# Shaping a nanobody to fit a TusA family sulfurtransferase

A lysine near the end of a helix is the most distinctive residue of this binding site, offering both a positive charge and a long carbon chain to lean on. It belongs to our target, a TusA family sulfurtransferase from Thalassotalea, and the binder is a nanobody. All the structures and binding effects described here come from computer prediction, with no laboratory measurement behind them.

Target sequence: MADFLVYDGRNDKCPLPLVTTKLLLKKLASGEKAVVHLKDPGSLADIPAWLQTQRVRICQKTNADASVTLTITKE

Starting nanobody: QVQLQESGGGLVQAGGSLRLSCAGSGRSFSNYTIAWFRQAPGKEREFVSSINWSGGATVYRDSVKGRFTIARDNAANAVYLQMNSLKPEDTAVYYCAADSDYGDNEYWGQGTQVTVSS

In silico complex, binder last:
Amino acid sequence: MADFLVYDGRNDKCPLPLVTTKLLLKKLASGEKAVVHLKDPGSLADIPAWLQTQRVRICQKTNADASVTLTITKE
Amino acid sequence: QVQLQESGGGLVQAGGSLRLSCAGSGRSFSNYTIAWFRQAPGKEREFVSSINWSGGATVYRDSVKGRFTIARDNAANAVYLQMNSLKPEDTAVYYCAADSDYGDNEYWGQGTQVTVSS
Repeated sequence: MADFLVYDGRNDKCPLPLVTTKLLLKKLASGEKAVVHLKDPGSLADIPAWLQTQRVRICQKTNADASVTLTITKE
Repeated sequence: QVQLQESGGGLVQAGGSLRLSCAGSGRSFSNYTIAWFRQAPGKEREFVSSINWSGGATVYRDSVKGRFTIARDNAANAVYLQMNSLKPEDTAVYYCAADSDYGDNEYWGQGTQVTVSS
């Protein structure tokens, strides 16, 4: 069963998306995935940078509307 | 120091709806992210949905997205989980939890049973 957590943060502004992503990562079990949708420029800078300090795997995709989708896998 | 009480559980037919309520007491309820978890017999507790203090940031487990809606009413010190299109696999004890940012202080309610019959 492919199940994951979804946070749609496209309408949220810094620091809310970062705080939400940190709490979301706390709730992930090892091997689970979260999909995070972001548009705020501050969040687009801060969240990937913070994620690089965490034990996670990240895939990033920039969408046609300039929003970014992060797929985060907790290791 | 927050105390939480769930309500709204019960028995419902598949395809039906329930609204769970998480009533908070104590000061600072409105400063917490409130999350719903569920635990079916013989399974580990799993995250269902959460809503931040402002009500703007919501998170859903994908299997419930589109069917469940989380909302908060800070004036009423309450968070609600509207559960539509219920399936037998949604049967579980549902718990609300209050969590502060980065802290180890989690506050949990006692749980409310949701049973979905086919």

Residues are numbered sequentially along each chain, without an antibody numbering scheme.

That lysine is the target's Lys27. In the starting model it rests against the nanobody's Phe37 and Phe47 and forms salt bridges with Asp99 and Glu106 of the CDR3 loop. Along the same helix, the target's Leu16, Val19, Thr20 and Leu23 form a largely hydrophobic patch facing CDR1 and CDR2. The nanobody's framework also lies along the target's N-terminal stretch, from Asp3 to Val6.

Each variant carries one mutation in the nanobody and is compared with its parent, the best design up to that point.

## Asparagine 52 to isoleucine

Changing asparagine 52 to isoleucine, in CDR2, greatly improves predicted binding. The asparagine lies against the target's Leu16, whereas isoleucine also reaches Val19, Thr20 and Leu23. Nearby, the nanobody's Val59 picks up the target's Leu24, and its Trp53 lets go of Val19. Replacing a polar amide with a branched hydrocarbon probably suits this greasy face of the helix. This variant becomes the parent.

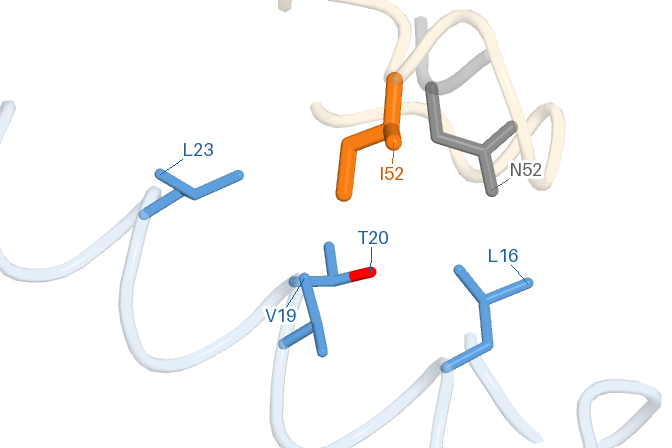
Asparagine 52 (gray) to isoleucine (orange), with the target's Leu16, Val19, Thr20 and Leu23 in blue. Each close-up shows one of several predicted models, with close polar atoms joined by dashes; the text goes by what most predictions agree on, which may be fewer bonds.

## Glycine 103 to serine

With glycine 103 changed to serine in CDR3, predicted binding is reduced. The glycine only grazes the target's Lys26, while the serine makes a backbone hydrogen bond to it. The contacts don't explain the loss, though the loop may rely on glycine's flexibility.

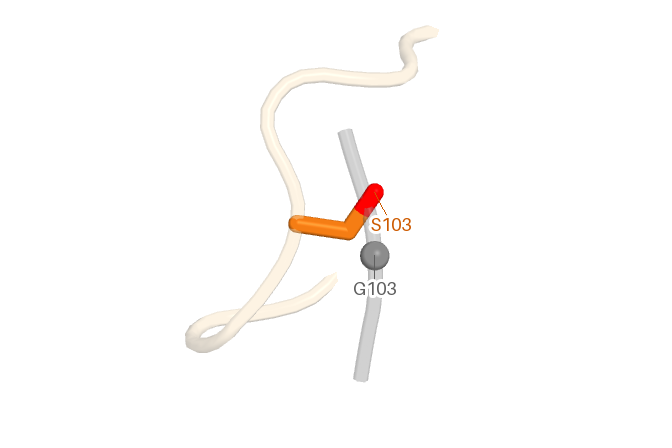
Glycine 103 to serine, with no target residue near enough to draw.

## Aspartate 101 to phenylalanine

Mutating aspartate 101 to phenylalanine, also in CDR3, reduces predicted binding. The aspartate has no stable contact with the target in this parent, and the ring settles against Val19, Lys22 and Leu23. Those new contacts bring no net benefit, perhaps because a rigid ring fits awkwardly here.

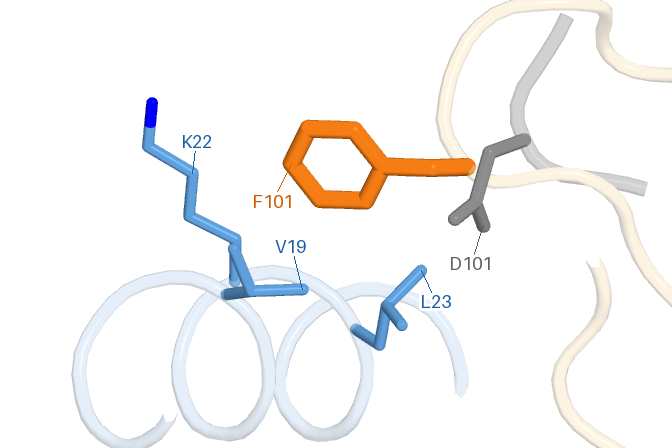
Aspartate 101 to phenylalanine, beside the target's Val19, Lys22 and Leu23.

## Glycine 55 to methionine

Predicted binding is sharply reduced when CDR2 changes from glycine 55 to methionine. The glycine just brushes the target's Leu16. Methionine presses against that leucine, but the nanobody's Ala57 loses contact with the target's Tyr7, which suggests that making room for the side chain disturbs the loop.

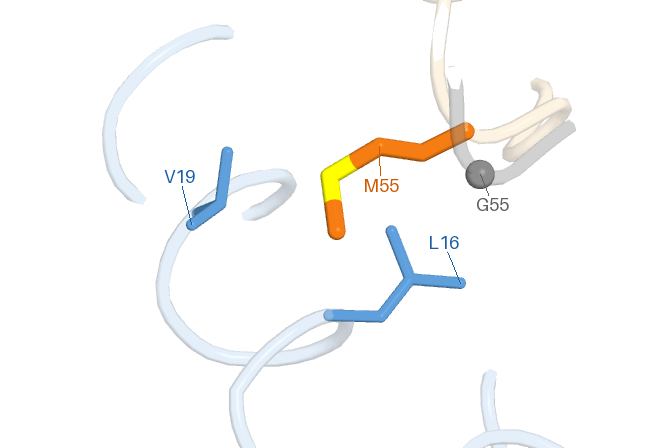
Glycine 55 to methionine, near the target's Leu16 and Val19.

## Glycine 55 to phenylalanine

Taking glycine 55 to phenylalanine greatly reduces predicted binding. Where the parent has a light touch on the target's Leu16, this variant has no reliable placement at all. An aromatic ring can pair well with leucine, but the loop may be unable to accommodate one.

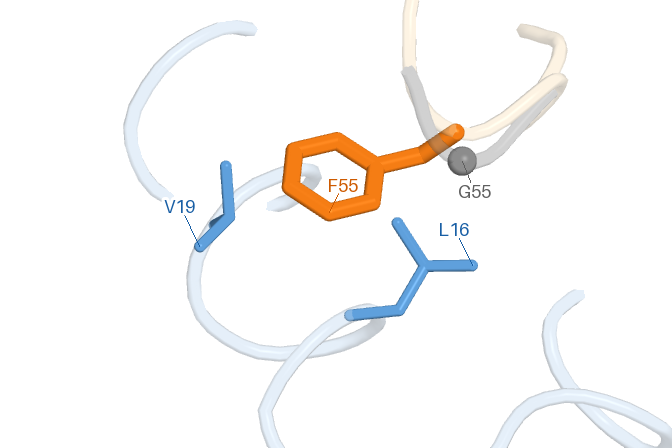
Glycine 55 to phenylalanine, near the target's Leu16 and Val19.

## Glycine 55 to valine

The mutation of glycine 55 to valine leaves predicted binding much reduced. The modelled complex is too uncertain to say what replaces glycine's glancing contact with the target's Leu16. Valine branches right next to the backbone, so it is often a poor substitute for glycine in a turn.

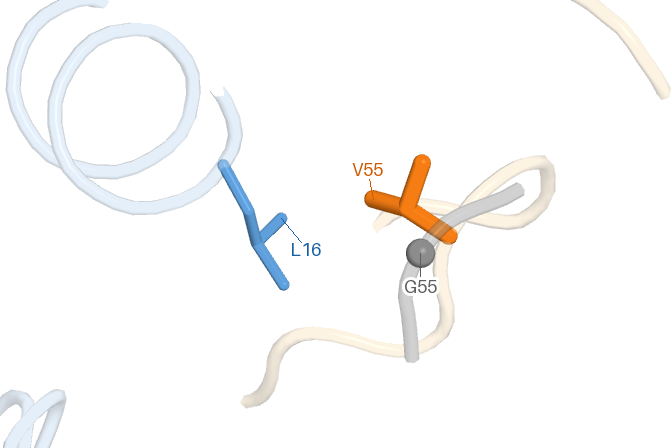
Glycine 55 to valine, next to the target's Leu16.

## Isoleucine 52 to leucine

Swapping isoleucine 52 to leucine reduces predicted binding. Leucine keeps the contacts with the target's Leu16 and Val19 but gives up Thr20 and Leu23. The two side chains have the same atoms and differ in where they branch, so shape appears to matter here as well as hydrophobicity.

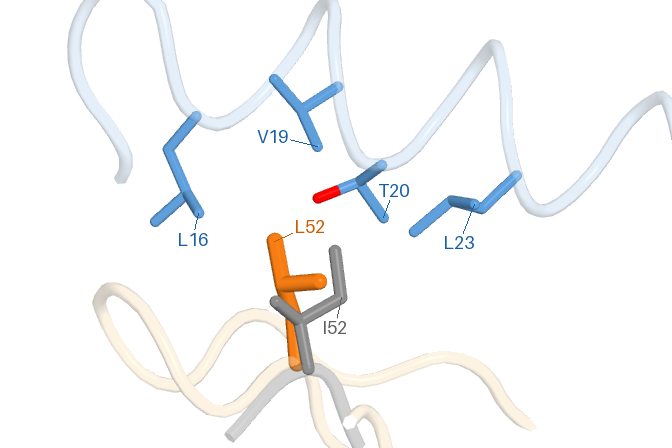
Isoleucine 52 to leucine, facing the target's Leu16, Val19, Thr20 and Leu23.

## Threonine 33 to valine

In CDR1, threonine 33 to valine gives reduced predicted binding. Both residues sit at the fringe of the target's Leu23, so the contacts offer no explanation. Valine has nearly the same shape as threonine with a methyl in place of the hydroxyl, which hints that the hydroxyl is useful.

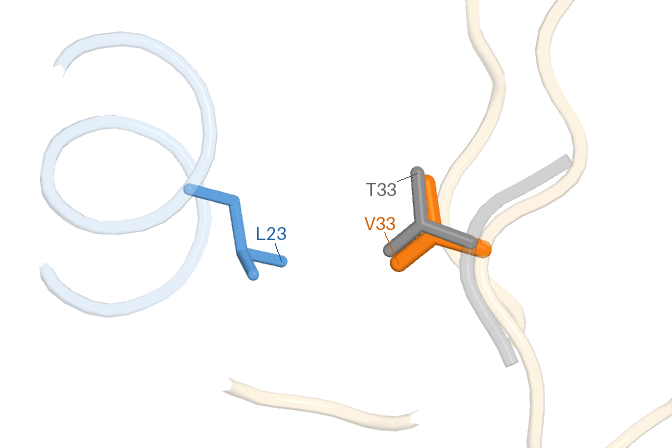
Threonine 33 to valine, beside the target's Leu23.

## Isoleucine 52 to proline

Changing isoleucine 52 to proline brings a large reduction in predicted binding. Isoleucine spans the target's helix from Leu16 to Leu23, while the proline variant cannot be positioned with confidence. Proline has little reach, restricts the backbone and lacks an amide hydrogen, any of which could upset CDR2.

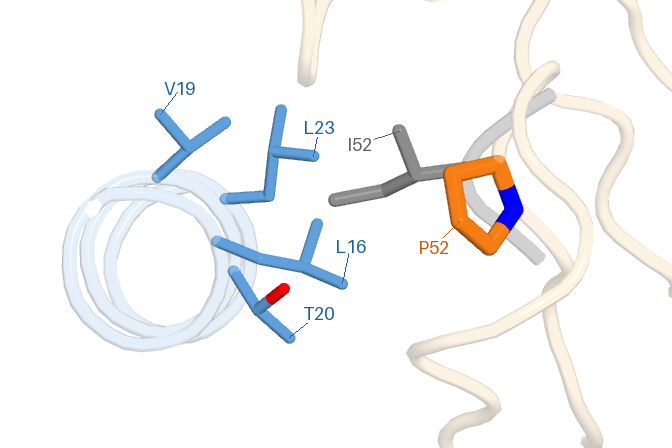
Isoleucine 52 to proline, with the target's Leu16, Val19, Thr20 and Leu23.

## Glycine 55 to serine

Going from glycine 55 to serine reduces predicted binding substantially. The parent's faint contact with the target's Leu16 gives way to a complex with no dependable arrangement. Since a small polar side chain suffers along with the hydrophobic ones, the loop probably needs a backbone shape, or a close fit, that only glycine allows.

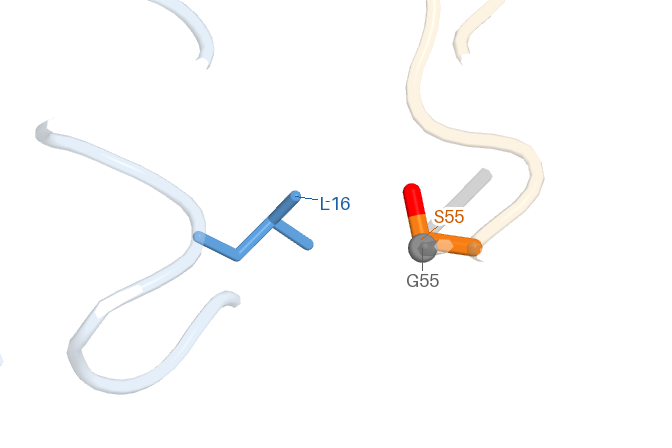
Glycine 55 to serine, next to the target's Leu16.

## Threonine 58 to isoleucine

For threonine 58 to isoleucine, in CDR2, predicted binding is reduced. Either residue only skims the target's Val6, Tyr7 and Asp8. The differences lie elsewhere: the nanobody's Val59 gains contact with Tyr7, while its Ile52 loses Thr20 and Leu23. The mutation may shift CDR2 enough to loosen its hold on the helix.

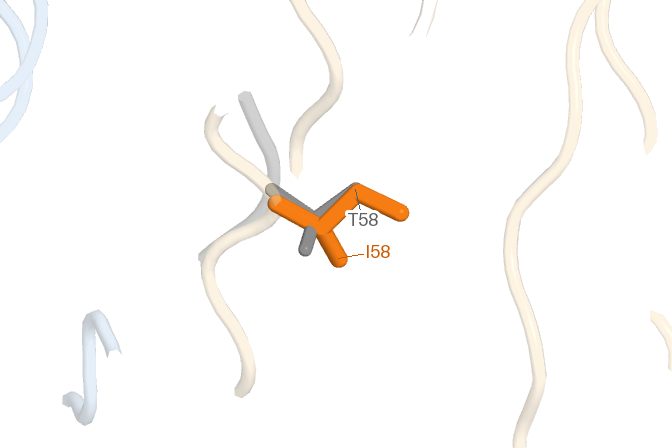
Threonine 58 to isoleucine, with no target residue close enough to show.

## Glutamate 106 to arginine

Reversing a CDR3 charge, glutamate 106 to arginine, strongly reduces predicted binding. The glutamate forms a salt bridge with the target's Lys27 in the starting model, although it has no persistent contact in this parent. Arginine puts a positive charge close to that lysine, and the nanobody's Val59 loses the target's Leu24. Repulsion is the likely cause.

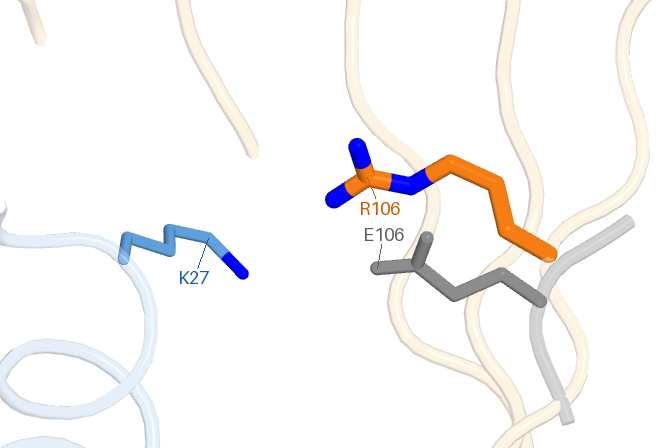
Glutamate 106 to arginine, near the target's Lys27.

## Alanine 35 to glutamate

Mutating alanine 35 to glutamate, in CDR1, improves predicted binding. The short alanine makes no lasting contact with the target, but glutamate reaches Lys27 and forms a salt bridge. A negative partner plausibly helps the lysine sit against the nanobody's aromatic framework residues. The new parent carries Glu35 along with Ile52.

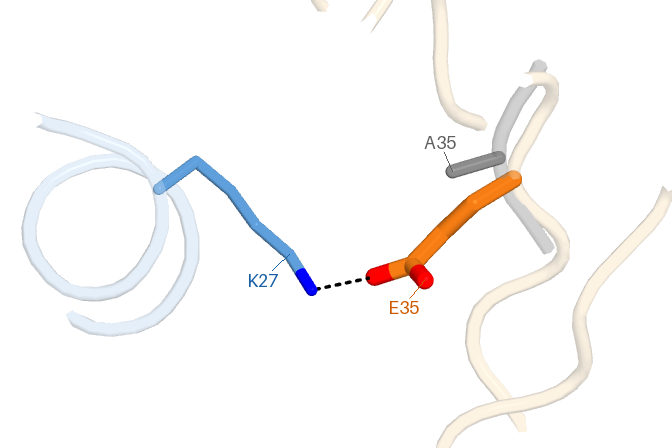
Alanine 35 to glutamate, with the target's Lys27.

## Threonine 33 to serine

Predicted binding is improved by changing threonine 33 to serine. Both residues make only marginal contact with the target's Leu23, and the nanobody's Ile52 actually loses its contact with that leucine, so the contacts don't account for the gain. Given the earlier valine result, keeping the hydroxyl while shedding a methyl may suit a tight spot. Ser33 joins Glu35 and Ile52 in the parent.

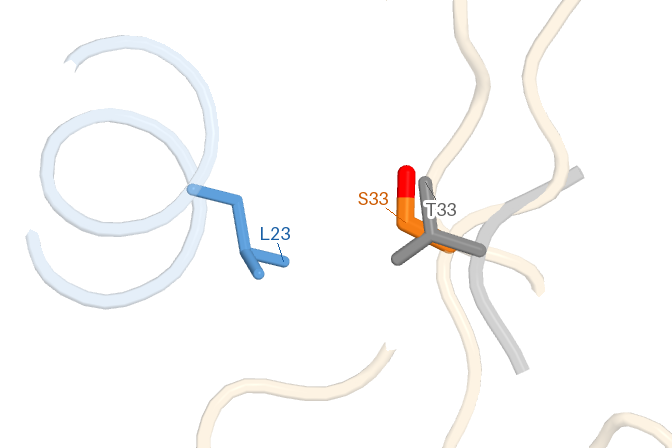
Threonine 33 to serine, beside the target's Leu23.

## Glutamate 35 to alanine

Returning glutamate 35 to alanine reduces predicted binding. The glutamate both lies along the target's Lys27 and pairs with its charge, while alanine scarcely reaches it. The nanobody's Ile52 regains the target's Val19 and Leu23, and its Arg61 forms a salt bridge with the target's Glu32, but these apparently fail to compensate. Glu35 stays, now favored with either threonine or serine at position 33.

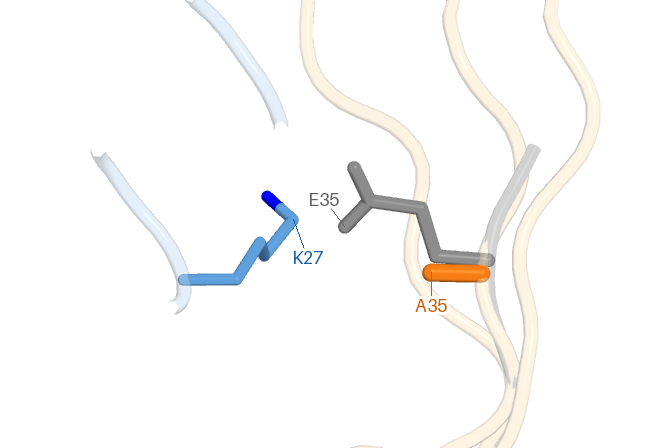
Glutamate 35 to alanine, with the target's Lys27.

## Isoleucine 52 to phenylalanine

With isoleucine 52 changed to phenylalanine, predicted binding is heavily reduced. Isoleucine rests on the target's Leu16 and Thr20 in this parent, but the ring finds no consistent contact. Farther away, the nanobody's Phe37 loses the target's Lys27 and its Asp62 loses Val6. The ring is probably too bulky for the space and unsettles the wider interface.

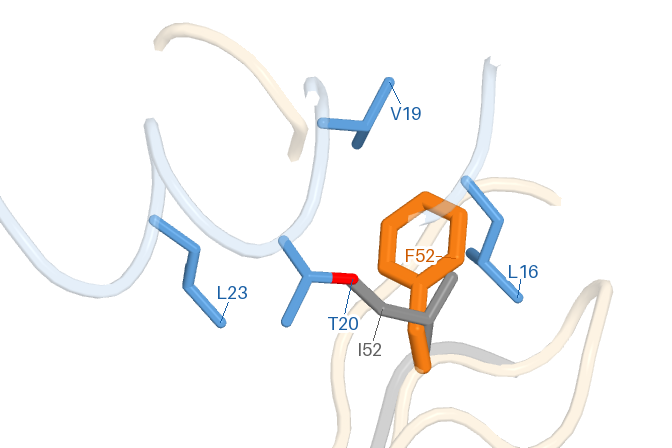
Isoleucine 52 to phenylalanine, facing the target's Leu16, Val19, Thr20 and Leu23.

## Serine 33 to aspartate

The change from serine 33 to aspartate reduces predicted binding by a wide margin. Like serine, aspartate hardly meets the target's Leu23. The nanobody's Ile52 recovers that leucine, but its Phe37 comes away from the target's Lys27. An unpaired negative charge beside a hydrophobic patch, and near the nanobody's own Glu35, may be costly.

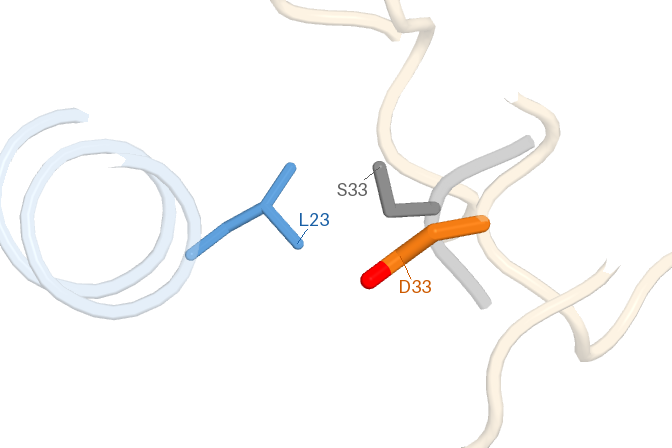
Serine 33 to aspartate, beside the target's Leu23.

## Aspartate 101 to leucine

Mutating aspartate 101 to leucine leaves predicted binding essentially unchanged. In this parent the aspartate already leans on the target's Leu23. Leucine adds Val19, and the nanobody's Ile52 regains both residues. As with phenylalanine, extra hydrophobic contact at this position yields no advantage, perhaps because losing a negative charge near the target's lysines offsets it. The parent keeps Asp101.

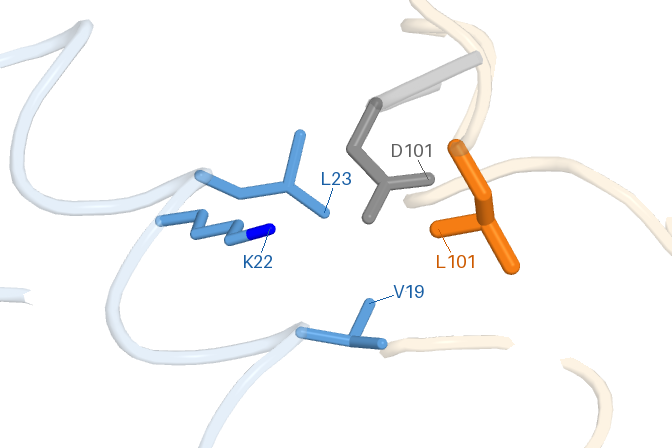
Aspartate 101 to leucine, beside the target's Val19, Lys22 and Leu23.

## The resulting design

The best design combines asparagine 52 to isoleucine, alanine 35 to glutamate and threonine 33 to serine. Its predicted binding is greatly improved over the starting nanobody, and its interface is modelled with confidence.

Final nanobody: QVQLQESGGGLVQAGGSLRLSCAGSGRSFSNYSIEWFRQAPGKEREFVSSIIWSGGATVYRDSVKGRFTIARDNAANAVYLQMNSLKPEDTAVYYCAADSDYGDNEYWGQGTQVTVSS

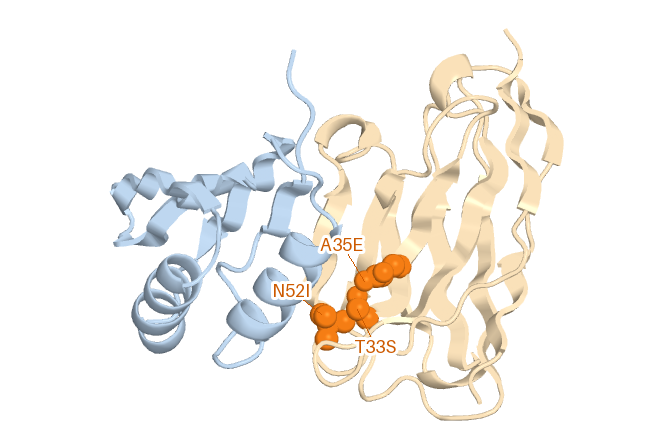
The whole final complex, with the target in pale blue, the nanobody in pale orange and the side chains that differ from the start as orange spheres.

## What this target wants from a binder

The predictions favor surrounding the target's Lys27 with acidic and aromatic side chains. The nanobody's Glu35, Asp99 and Glu106 supply salt bridges, with Asp99 also reaching Lys26, while Phe37 and Phe47 give the lysine a surface to lie on. A positive charge at position 106 is strongly disfavored.

On the hydrophobic part of the helix, the models prefer a close fit. Isoleucine is the best residue tried at nanobody position 52, where it meets the target's Leu16 and Thr20, and leucine, proline and phenylalanine all fall short. Beside it, Ala57 and Val59 extend the contact to the target's Tyr7 and Leu24. Position 33 does best with a small, neutral, polar serine.

The framework carries the rest. The nanobody's Tyr60 and Asp62 make backbone hydrogen bonds with the target's Val6 and Phe4, and its Arg61 and Ser63 engage Asp3. These contacts persist from the starting design to the final one, though no variant tests them directly.

Finally, the predictions favor keeping the nanobody's Gly55 above all among its loop glycines, and leaving Gly103 and Thr58 in place too. Added hydrophobic bulk at positions 55, 58 and 101 brings no predicted gain, even where it creates new contacts with the target.